# Designing a nanobody against an Hpt domain protein: a mutation-by-mutation account

The target was an Hpt domain protein from Symmachiella: MNSTQTSGPIFSDFADDPDFEDLLEMFAETVGERRVLLQQQFRAGNVDDMRVTAHQLKGAGGGYGFDGLSSVAAELEQACKENDIDRVGQSLDTVLEYMGRIQA

The binder was a nanobody, and it began as this sequence: EVQLQASGGGLVQPGGSLRLSCAASGITSSPDGMSWYRQAPGKQREVVATINNFLPPDYQDSVEGRFTISRDMAKNTVYLQMNSLKPEDTAVYFCNALVVRGTAVLYWGQGTQVTVSS

Computed backbone of the complex, before any changes:
Amino acid sequence: MNSTQTSGPIFSDFADDPDFEDLLEMFAETVGERRVLLQQQFRAGNVDDMRVTAHQLKGAGGGYGFDGLSSVAAELEQACKENDIDRVGQSLDTVLEYMGRIQA
Amino acid sequence: EVQLQASGGGLVQPGGSLRLSCAASGITSSPDGMSWYRQAPGKQREVVATINNFLPPDYQDSVEGRFTISRDMAKNTVYLQMNSLKPEDTAVYFCNALVVRGTAVLYWGQGTQVTVSS
């Protein structure tokens, strides 16, 4: 089923604060690298590595004003802890979609 | 009140090394992250390296492989090991600390001069 909501860019809660500009730009680059890393980990079956990466994204999301990232990363982290491969795949899709929308 | 002071700068020849440190005081909890910035004369301030509780260290492309960021969690101190220094690295170096307590706050420090010349 198609989503009922149009995807668009996601900006930090702190996007209007000039003191955060450089940090948000560096964070967005890091998110891009983490997105690729998660895909590689999944293809390799490295579920415990995915758990660590999801944990890191969960912690970082709130600090950089992306509470939604923390939420979707927490779901992926939990699926990895349970070693529930179907749920890992589903939650990964959600995390990757969110990460792809993040803009500085 | 929160204070950060960078130290360890100086005059060094090209190819030399320096180790900077920046200690945060007056913080009631450990910072969630700390970063090094630099500003050369006539240029905009730029981020050099960042380290936090959640993500691996990240570096500006021009310093990657030459600079290493690290931290001492117990001392709320961040370090920058600078190797293979070039004249282009000449700048005032300073740090900031990110503290998250319901919202994110950045605390900025005073800088230390690094000069790389023959």
């Amino acid at each position: 089923m198609n989503s009922t909501q149009t995807s668009g860019p996601i900006f930090s809660d702190f996007a209007d604060d000039p003191d955060f500009e450089d940090l948000l730009e560096m964070f967005a680059e890091t998110v891009g690298e983490r997105r690729v890393l998660l895909q590689q980990q999944f293809r390799a079956g490295n579920v415990d590595d995915m758990r660590v990466t999801a944990h890191q994204l969960k912690g970082a999301g709130g600090g950089y004003g992306f509470d939604g990232l923390s939420s979707v990363a927490a779901e992926l982290e939990q699926a990895c802890k349970e070693n529930d491969i179907d749920r890992v795949g589903q939650s990964l899709d959600t995390v990757l979609e969110y990460m792809g929308r993040i803009q500085a | 009140e929160v204070q950060l002071q960078a130290s360890g700068g100086g005059l060094v020849q090209p190819g030399g090394s320096l180790r900077l440190s920046c200690a945060a005081s007056g913080i009631t909890s450990s910072p969630d992250g700390m970063s090094w910035y630099r500003q050369a004369p006539g240029k905009q301030r730029e981020v050099v390296a960042t380290i936090n509780n959640f993500l691996p260290p990240d570096y500006q492309d021009s310093v990657e492989g030459r600079f290493t960021i690290s931290r001492d969690m117990a001392k709320n101190t961040v370090y920058l090991q600078m190797n293979s220094l070039k004249p282009e690295d000449t700048a005032v170096y300073f740090c900031n600390a990110l503290v998250v307590r319901g919202t994110a706050v950045l605390y900025w420090g005073q800088g230390t001069q690094v000069t790389v010349s023959s």

Every structure and every outcome described here was computed, not measured in a laboratory. Residues are numbered sequentially along each chain.

## 1. Phe54 to Tyr

Taken on its own, Phe54 to Tyr, in the binder's CDR2, was predicted to favor binding. The mutant ranked better than the start and became the baseline. The model could not settle on a placement for the starting binder, so Phe54 had no contacts we could trust. In the mutant, Tyr54 lay against the target's Gly59, Ala60 and Gly63. Those are small residues, and a plausible reading is that they left room for a broad aromatic ring, with tyrosine's hydroxyl adding some polarity that phenylalanine lacks.

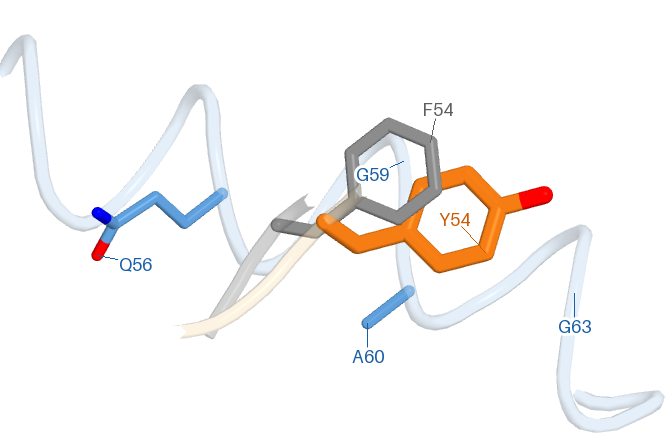
Phe54 to Tyr in close-up, with the old side chain in gray, the new one in orange and the target's Gln56, Gly59, Ala60 and Gly63 in blue. The close-ups each come from a single predicted structure, whose polar contacts are dashed; a bond that most other predictions lack is treated as absent in the text.

## 2. Leu55 to Gln with Pro56 to Gly

Where Leu55 became Gln and Pro56 became Gly, both in CDR2, the binder's predicted affinity slipped. The mutant ranked worse, so the baseline stayed. There, Leu55 had nestled against the target's Phe27, Gln56 and Ala60, while Pro56 touched Arg34. With both mutations in place, the model gave no dependable contacts for either residue. Gln is polar where Leu is greasy, and Gly has no side chain to offer Arg34, so both changes probably cost packing. The pair was tested together, so we couldn't divide the blame.

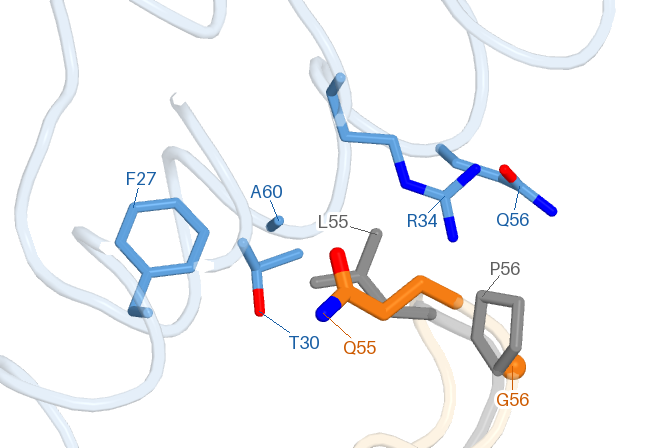
Leu55 to Gln and Pro56 to Gly, drawn with target residues Phe27, Thr30, Arg34, Gln56 and Ala60.

## 3. Asn52 to Asp, Leu55 to Tyr and Tyr59 to Asp

Binding to the target after these three CDR2 mutations was predicted to be reduced, and by a large margin. The baseline held. In it, Asn52 hydrogen-bonded to the target's Tyr64, Leu55 filled its greasy spot by Phe27, Gln56 and Ala60, and Tyr59 just grazed Met26. The triple mutant had no reliable placement. One likely problem was Asp59, which put a negative charge near the hydrophobic Met26, but the trio did not show which change mattered most.

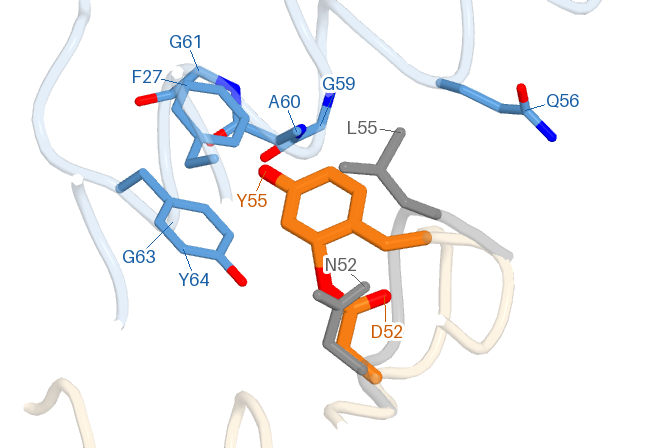
Asn52 to Asp and Leu55 to Tyr, with the mutant laid onto the earlier design's pose and target residues Phe27, Gln56, Gly59, Ala60, Gly61, Gly63 and Tyr64 shown.

## 4. Asn52 to Val

The predicted outcome of Asn52 to Val was a strongly destabilized complex with the target. This mutant ranked far below the baseline, which was kept. It was a single mutation, so the result belonged to position 52 alone. Asn52 had been hydrogen-bonding to the target's Tyr64. Valine's side chain cannot form hydrogen bonds, and losing that one probably explains much of the fall. No trustworthy contact replaced it.

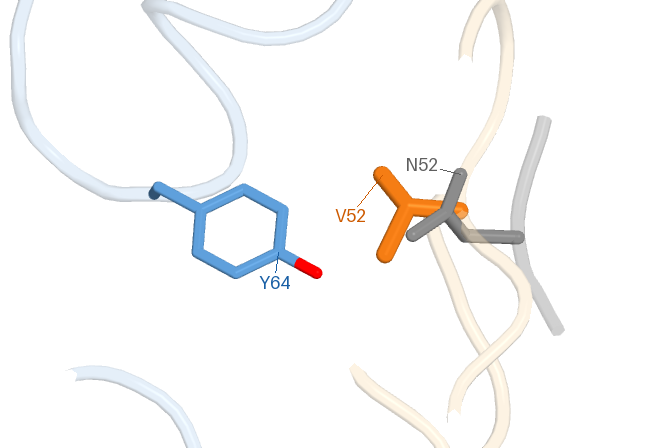
Asn52 to Val in CDR2, shown with the target's Tyr64.

## 5. Val105 to Tyr with Leu106 to Tyr

Taken together, Val105 to Tyr and Leu106 to Tyr, neighbors in CDR3, were predicted to disfavor binding heavily. The baseline was unchanged. Its Leu106 sat against the target's Asp19, Phe20 and Leu23, with Val105 only brushing Phe20. Neither tyrosine had a dependable contact in the mutant. Tyrosine is much bulkier than either original residue, and two at once may have been too much for this spot. We could not tell which one did the harm.

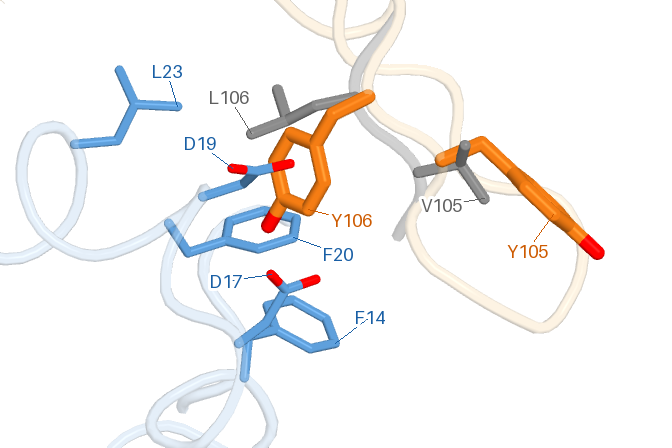
Val105 to Tyr and Leu106 to Tyr, with the mutant laid onto the earlier design's pose beside target residues Phe14, Asp17, Asp19, Phe20 and Leu23.

## 6. Tyr54 to Gln with Leu55 to Phe

Where Tyr54 became Gln and Leu55 became Phe, the binder's predicted affinity dropped sharply, and the baseline stood. Tyr54 had been resting on the target's Gly59, Ala60 and Gly63, and Leu55 on Phe27, Gln56 and Ala60. Both sets of contacts became uncertain. Gln54 gave up the aromatic ring, a likely loss. Phe55 stayed hydrophobic but was larger than Leu, so greasiness alone did not rescue the pair.

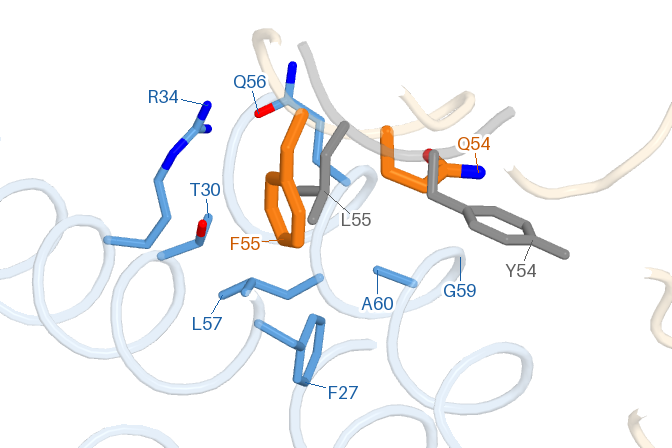
Tyr54 to Gln and Leu55 to Phe, with target residues Phe27, Thr30, Arg34, Gln56, Leu57, Gly59 and Ala60.

## 7. Ser35 to Gly, Asn52 to His and Thr103 to Val

Binding after these three mutations, one in each CDR, was predicted to be far weaker. We kept the baseline. Two of the replaced residues had played small parts: Ser35 skimmed the target's Leu23, and Thr103 skimmed Phe14. Asn52 carried the hydrogen bond to Tyr64. Histidine can also hydrogen-bond, but the model showed no reliable contact for it. Losing the Asn52 bond is the likeliest cause, though the three changes were never separated.

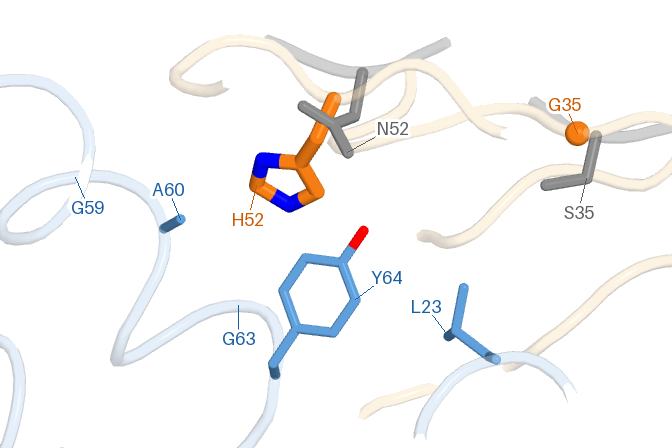
Ser35 to Gly and Asn52 to His, with target residues Leu23, Gly59, Ala60, Gly63 and Tyr64.

## 8. Tyr54 to His, Asp58 to Thr and Leu106 to Lys

The predicted outcome of this trio, two mutations in CDR2 and one in CDR3, was a badly destabilized complex. The baseline went forward again. It had Tyr54 on the target's glycine-alanine surface, Asp58 packed on Met26 and hydrogen-bonded to Thr30, and Leu106 against Asp19, Phe20 and Leu23. All of that became unreliable. Lys106 put a charge where a greasy side chain had met Phe20 and Leu23, a probable penalty, even with the acidic Asp19 nearby. The shares of the other two stayed unknown.

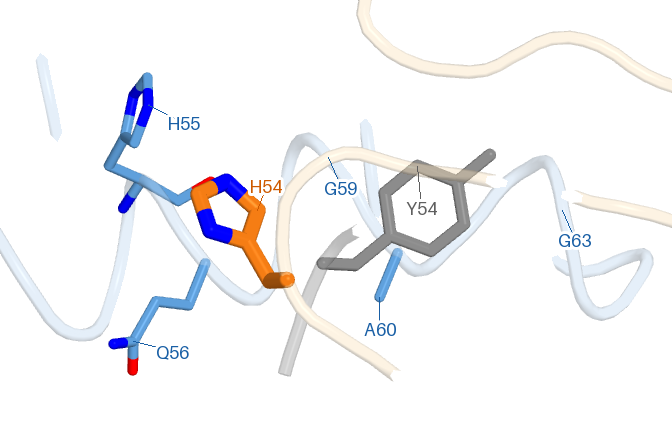
Tyr54 to His in close-up, with target residues His55, Gln56, Gly59, Ala60 and Gly63.

## 9. Ser35 to Gln, Tyr54 to Arg and Thr103 to Ser

Taken together, Ser35 to Gln, Tyr54 to Arg and Thr103 to Ser were predicted to disfavor binding by a wide margin, leaving the baseline in place. Ser35 and Thr103 had made only slight contact, with the target's Leu23 and Phe14 respectively. Tyr54 had more to lose, on Gly59, Ala60 and Gly63. Arg54 replaced an aromatic ring with a flexible, charged chain, which probably suited those small residues less well. The mutant's own placement was uncertain.

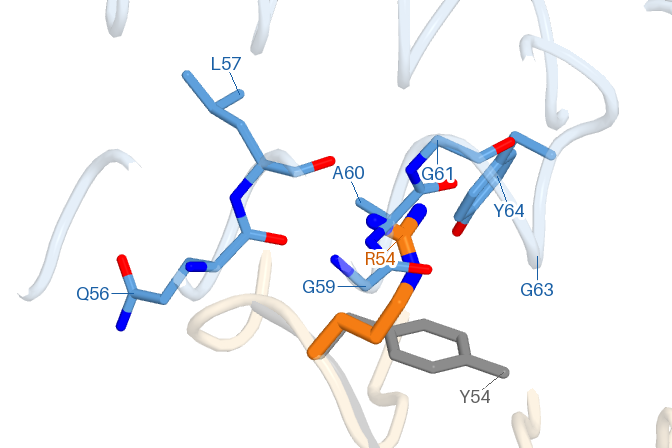
Tyr54 to Arg, with the mutant laid onto the earlier design's pose and target residues Gln56, Leu57, Gly59, Ala60, Gly61, Gly63 and Tyr64 shown.

## 10. Asp32 to Phe with Asn52 to Asp

Where Asp32 became Phe in CDR1 and Asn52 became Asp in CDR2, the binder's predicted affinity climbed steeply. This mutant became the new baseline. Asp32 had made no steady contact, whereas Phe32 packed on the target's Ala60, Gly63 and Tyr64. Asp52 kept the hydrogen bond to Tyr64 and packed on it too. Tyr54 gave up Gly63 but gained Gln56, and the backbone of Val47 hydrogen-bonded to Asp22. The new aromatic contact was probably a large part of the gain. Asp52 had also appeared in a losing trio, so its own share remained open.

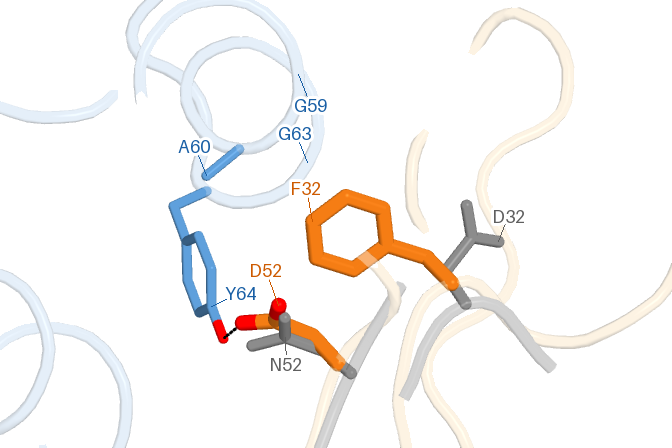
Asp32 to Phe and Asn52 to Asp, with target residues Gly59, Ala60, Gly63 and Tyr64.

## 11. Tyr54 to Gln, Pro56 to Tyr and Val100 to Asn

Binding after these mutations, two in CDR2 and one in CDR3, was predicted to be reduced. The baseline remained. Yet the mutant gained a good deal: Tyr56 packed on the target's Thr30 and Arg34 and hydrogen-bonded to Glu33, and Asn100 hydrogen-bonded to the backbone of Gly63. On the other side, Gln54 lost Ala60, Phe32 lost Ala60 and Tyr64, and Arg45 lost its salt bridge with Asp19. Those losses seemingly outweighed the new polar contacts.

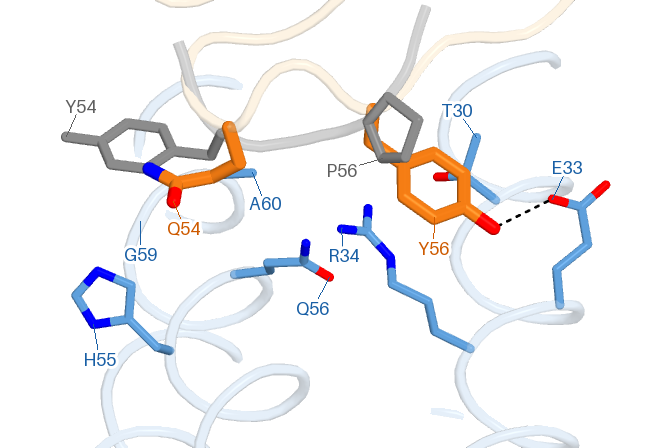
Tyr54 to Gln and Pro56 to Tyr, with target residues Thr30, Glu33, Arg34, His55, Gln56, Gly59 and Ala60.

## 12. Ser29 to Val, Gly33 to Ala and Asp58 to Ser

The predicted outcome of this trio, two mutations in CDR1 and one in CDR2, was a more stable complex with the target. It ranked better and became the baseline. Val29, like Ser29, made no steady contact, and Ala33 only just reached Tyr64. Ser58 kept Asp58's packing on Met26 and its hydrogen bond to Thr30, but no longer held a negative charge near the target's Glu29. Relief of that repulsion is a reasonable explanation, though the trio was not split.

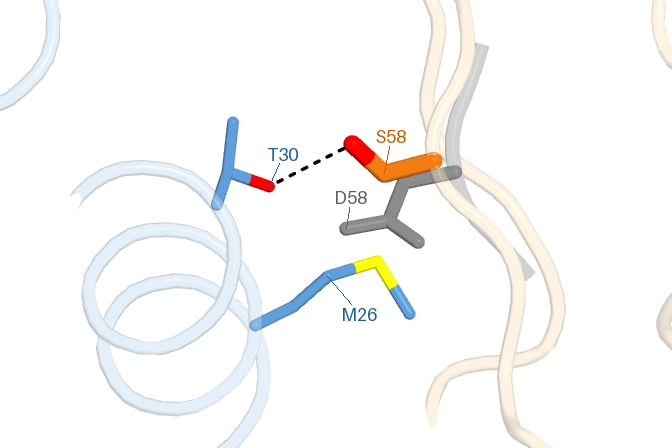
Asp58 to Ser in CDR2, with the target's Met26 and Thr30.

## 13. Arg101 to Asp with Val105 to Thr

Taken together, Arg101 to Asp and Val105 to Thr in CDR3 were predicted to be binding-neutral. The mutant ranked about level, and the baseline was kept. None of these side chains, old or new, had a steady contact with the target, which fits the result. Tyr37 picked up packing on Asp22, without any clear benefit.

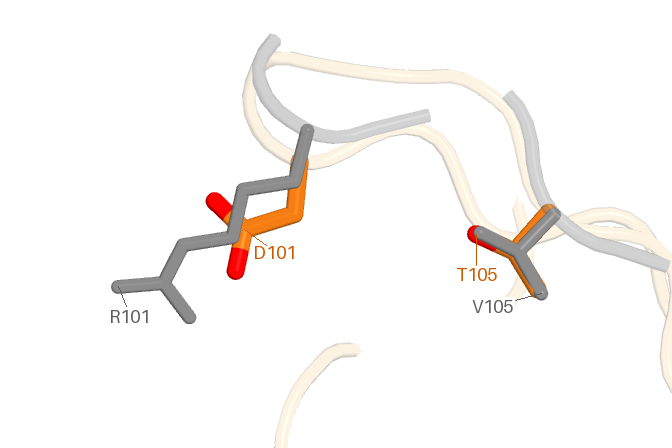
Arg101 to Asp and Val105 to Thr, with no target residue close enough to be drawn.

## 14. Asp52 to Trp, Ser58 to Trp and Val100 to Tyr

Where these three mutations were made, the binder's predicted affinity was roughly preserved, so the baseline did not change. Trp52 spread over the target's Leu23, Met26, Phe27, Thr30 and Tyr64, but lost the hydrogen bond to Tyr64. Trp58 stayed on Met26 and exchanged its hydrogen bond with Thr30 for one with Glu29. Tyr100 packed on Gly63 and hydrogen-bonded to its backbone. Elsewhere, Phe32 lost Ala60 and Leu55 lost Gln56. Gains and losses may simply have cancelled.

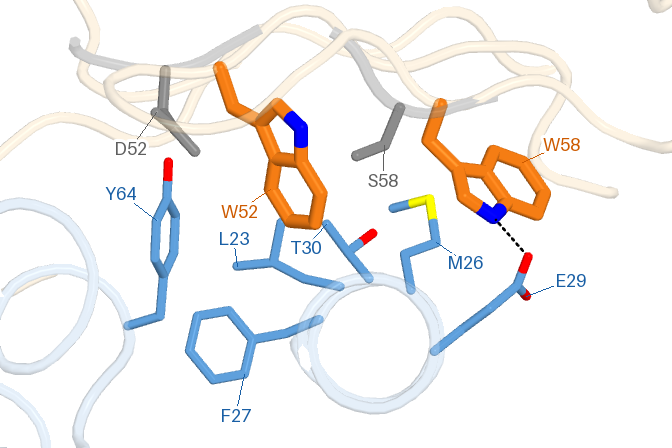
Asp52 to Trp and Ser58 to Trp, with target residues Leu23, Met26, Phe27, Glu29, Thr30 and Tyr64.

## 15. Ser58 to Tyr with Leu106 to Ile

Binding after Ser58 to Tyr in CDR2 and Leu106 to Ile in CDR3 was predicted to be reduced, and the baseline held. Tyr58 still packed on the target's Met26, and it swapped the Thr30 hydrogen bond for packing and a hydrogen bond with Glu29. Ile106 kept Leu106's contacts with Asp19 and Phe20. The Arg45 salt bridge with Asp19 disappeared, and losing that pairing of opposite charges may have contributed. The local contacts alone did not explain the drop.

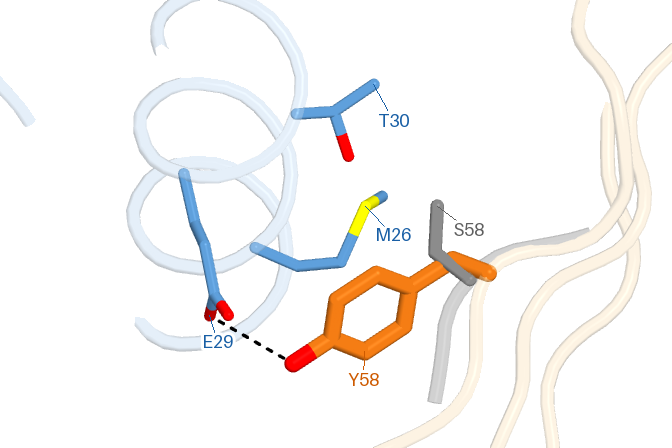
Ser58 to Tyr in close-up, with target residues Met26, Glu29 and Thr30.

## 16. Tyr54 to Met with Tyr59 to Pro

The predicted outcome of Tyr54 to Met and Tyr59 to Pro, both in CDR2, was a strongly destabilized complex, so the baseline stood. Met54 kept Gln56, Gly59 and Ala60 on the target and even added His55. Pro59, like Tyr59, only skimmed Met26. Arg45 again lost its salt bridge with Asp19, a possible factor, but the contacts did not account for so large a fall.

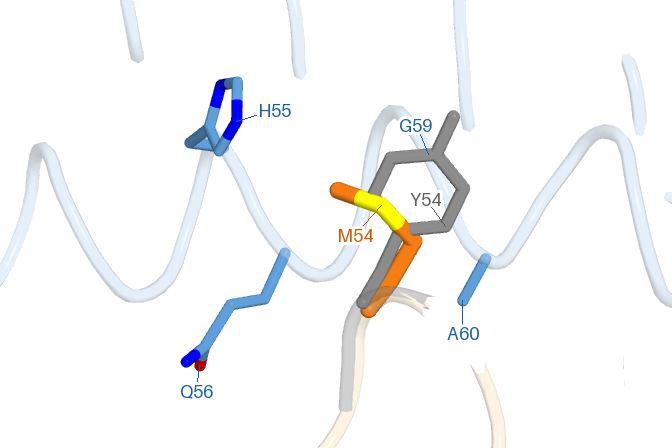
Tyr54 to Met, with target residues His55, Gln56, Gly59 and Ala60.

## The design that came out on top

The best design overall was the one from the twelfth mutant, carrying Val29, Phe32, Ala33, Asp52, Tyr54 and Ser58. It was predicted to be far better than the start: EVQLQASGGGLVQPGGSLRLSCAASGITVSPFAMSWYRQAPGKQREVVATIDNYLPPSYQDSVEGRFTISRDMAKNTVYLQMNSLKPEDTAVYFCNALVVRGTAVLYWGQGTQVTVSS

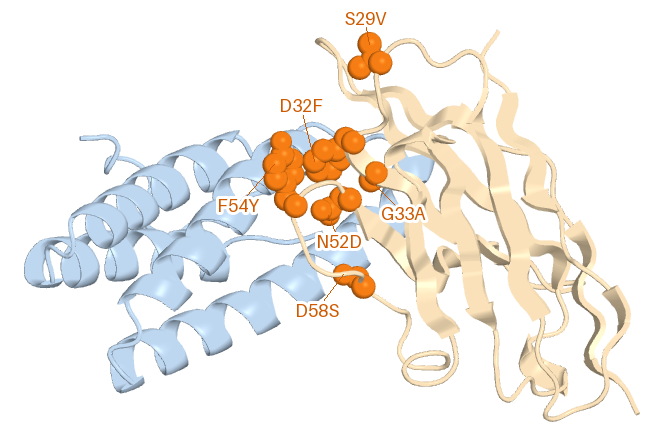
The whole final complex, with the target in pale blue, the binder in pale orange and the side chains that differ from the start as orange spheres.

## What this target wants from a binder

The predictions favored aromatic side chains at binder positions 32 and 54, beside the target's Ala60 and its small neighbors. Tyr54 beat Phe54 directly, and every mutant that replaced Tyr54 ranked lower, though always with other mutations alongside.

Position 52 favored a side chain that could hydrogen-bond to the target's Tyr64. Val52 failed alone; Asp52 succeeded beside Phe32. Trp52 held level in company, so broad packing may sometimes substitute, while His52 lost in its trio.

Leu55 and Leu106 appeared best left as they were, greasy and moderate in size, facing Phe27 and Phe20 respectively. Every mutant that changed either one ranked lower, but none tested them singly. Pro56, against Arg34, also went unimproved.

At position 58, a small polar residue looked favorable: Ser kept the contacts with Met26 and Thr30 without adding a negative charge near Glu29. Asp61 still sits near that same glutamate, and changing it remains untested.

Finally, the predictions favored keeping Arg45 paired with Asp19. That salt bridge vanished in three losing mutants, which is a warning sign rather than proof of cause. New contacts elsewhere did not reliably make up for disturbing this core.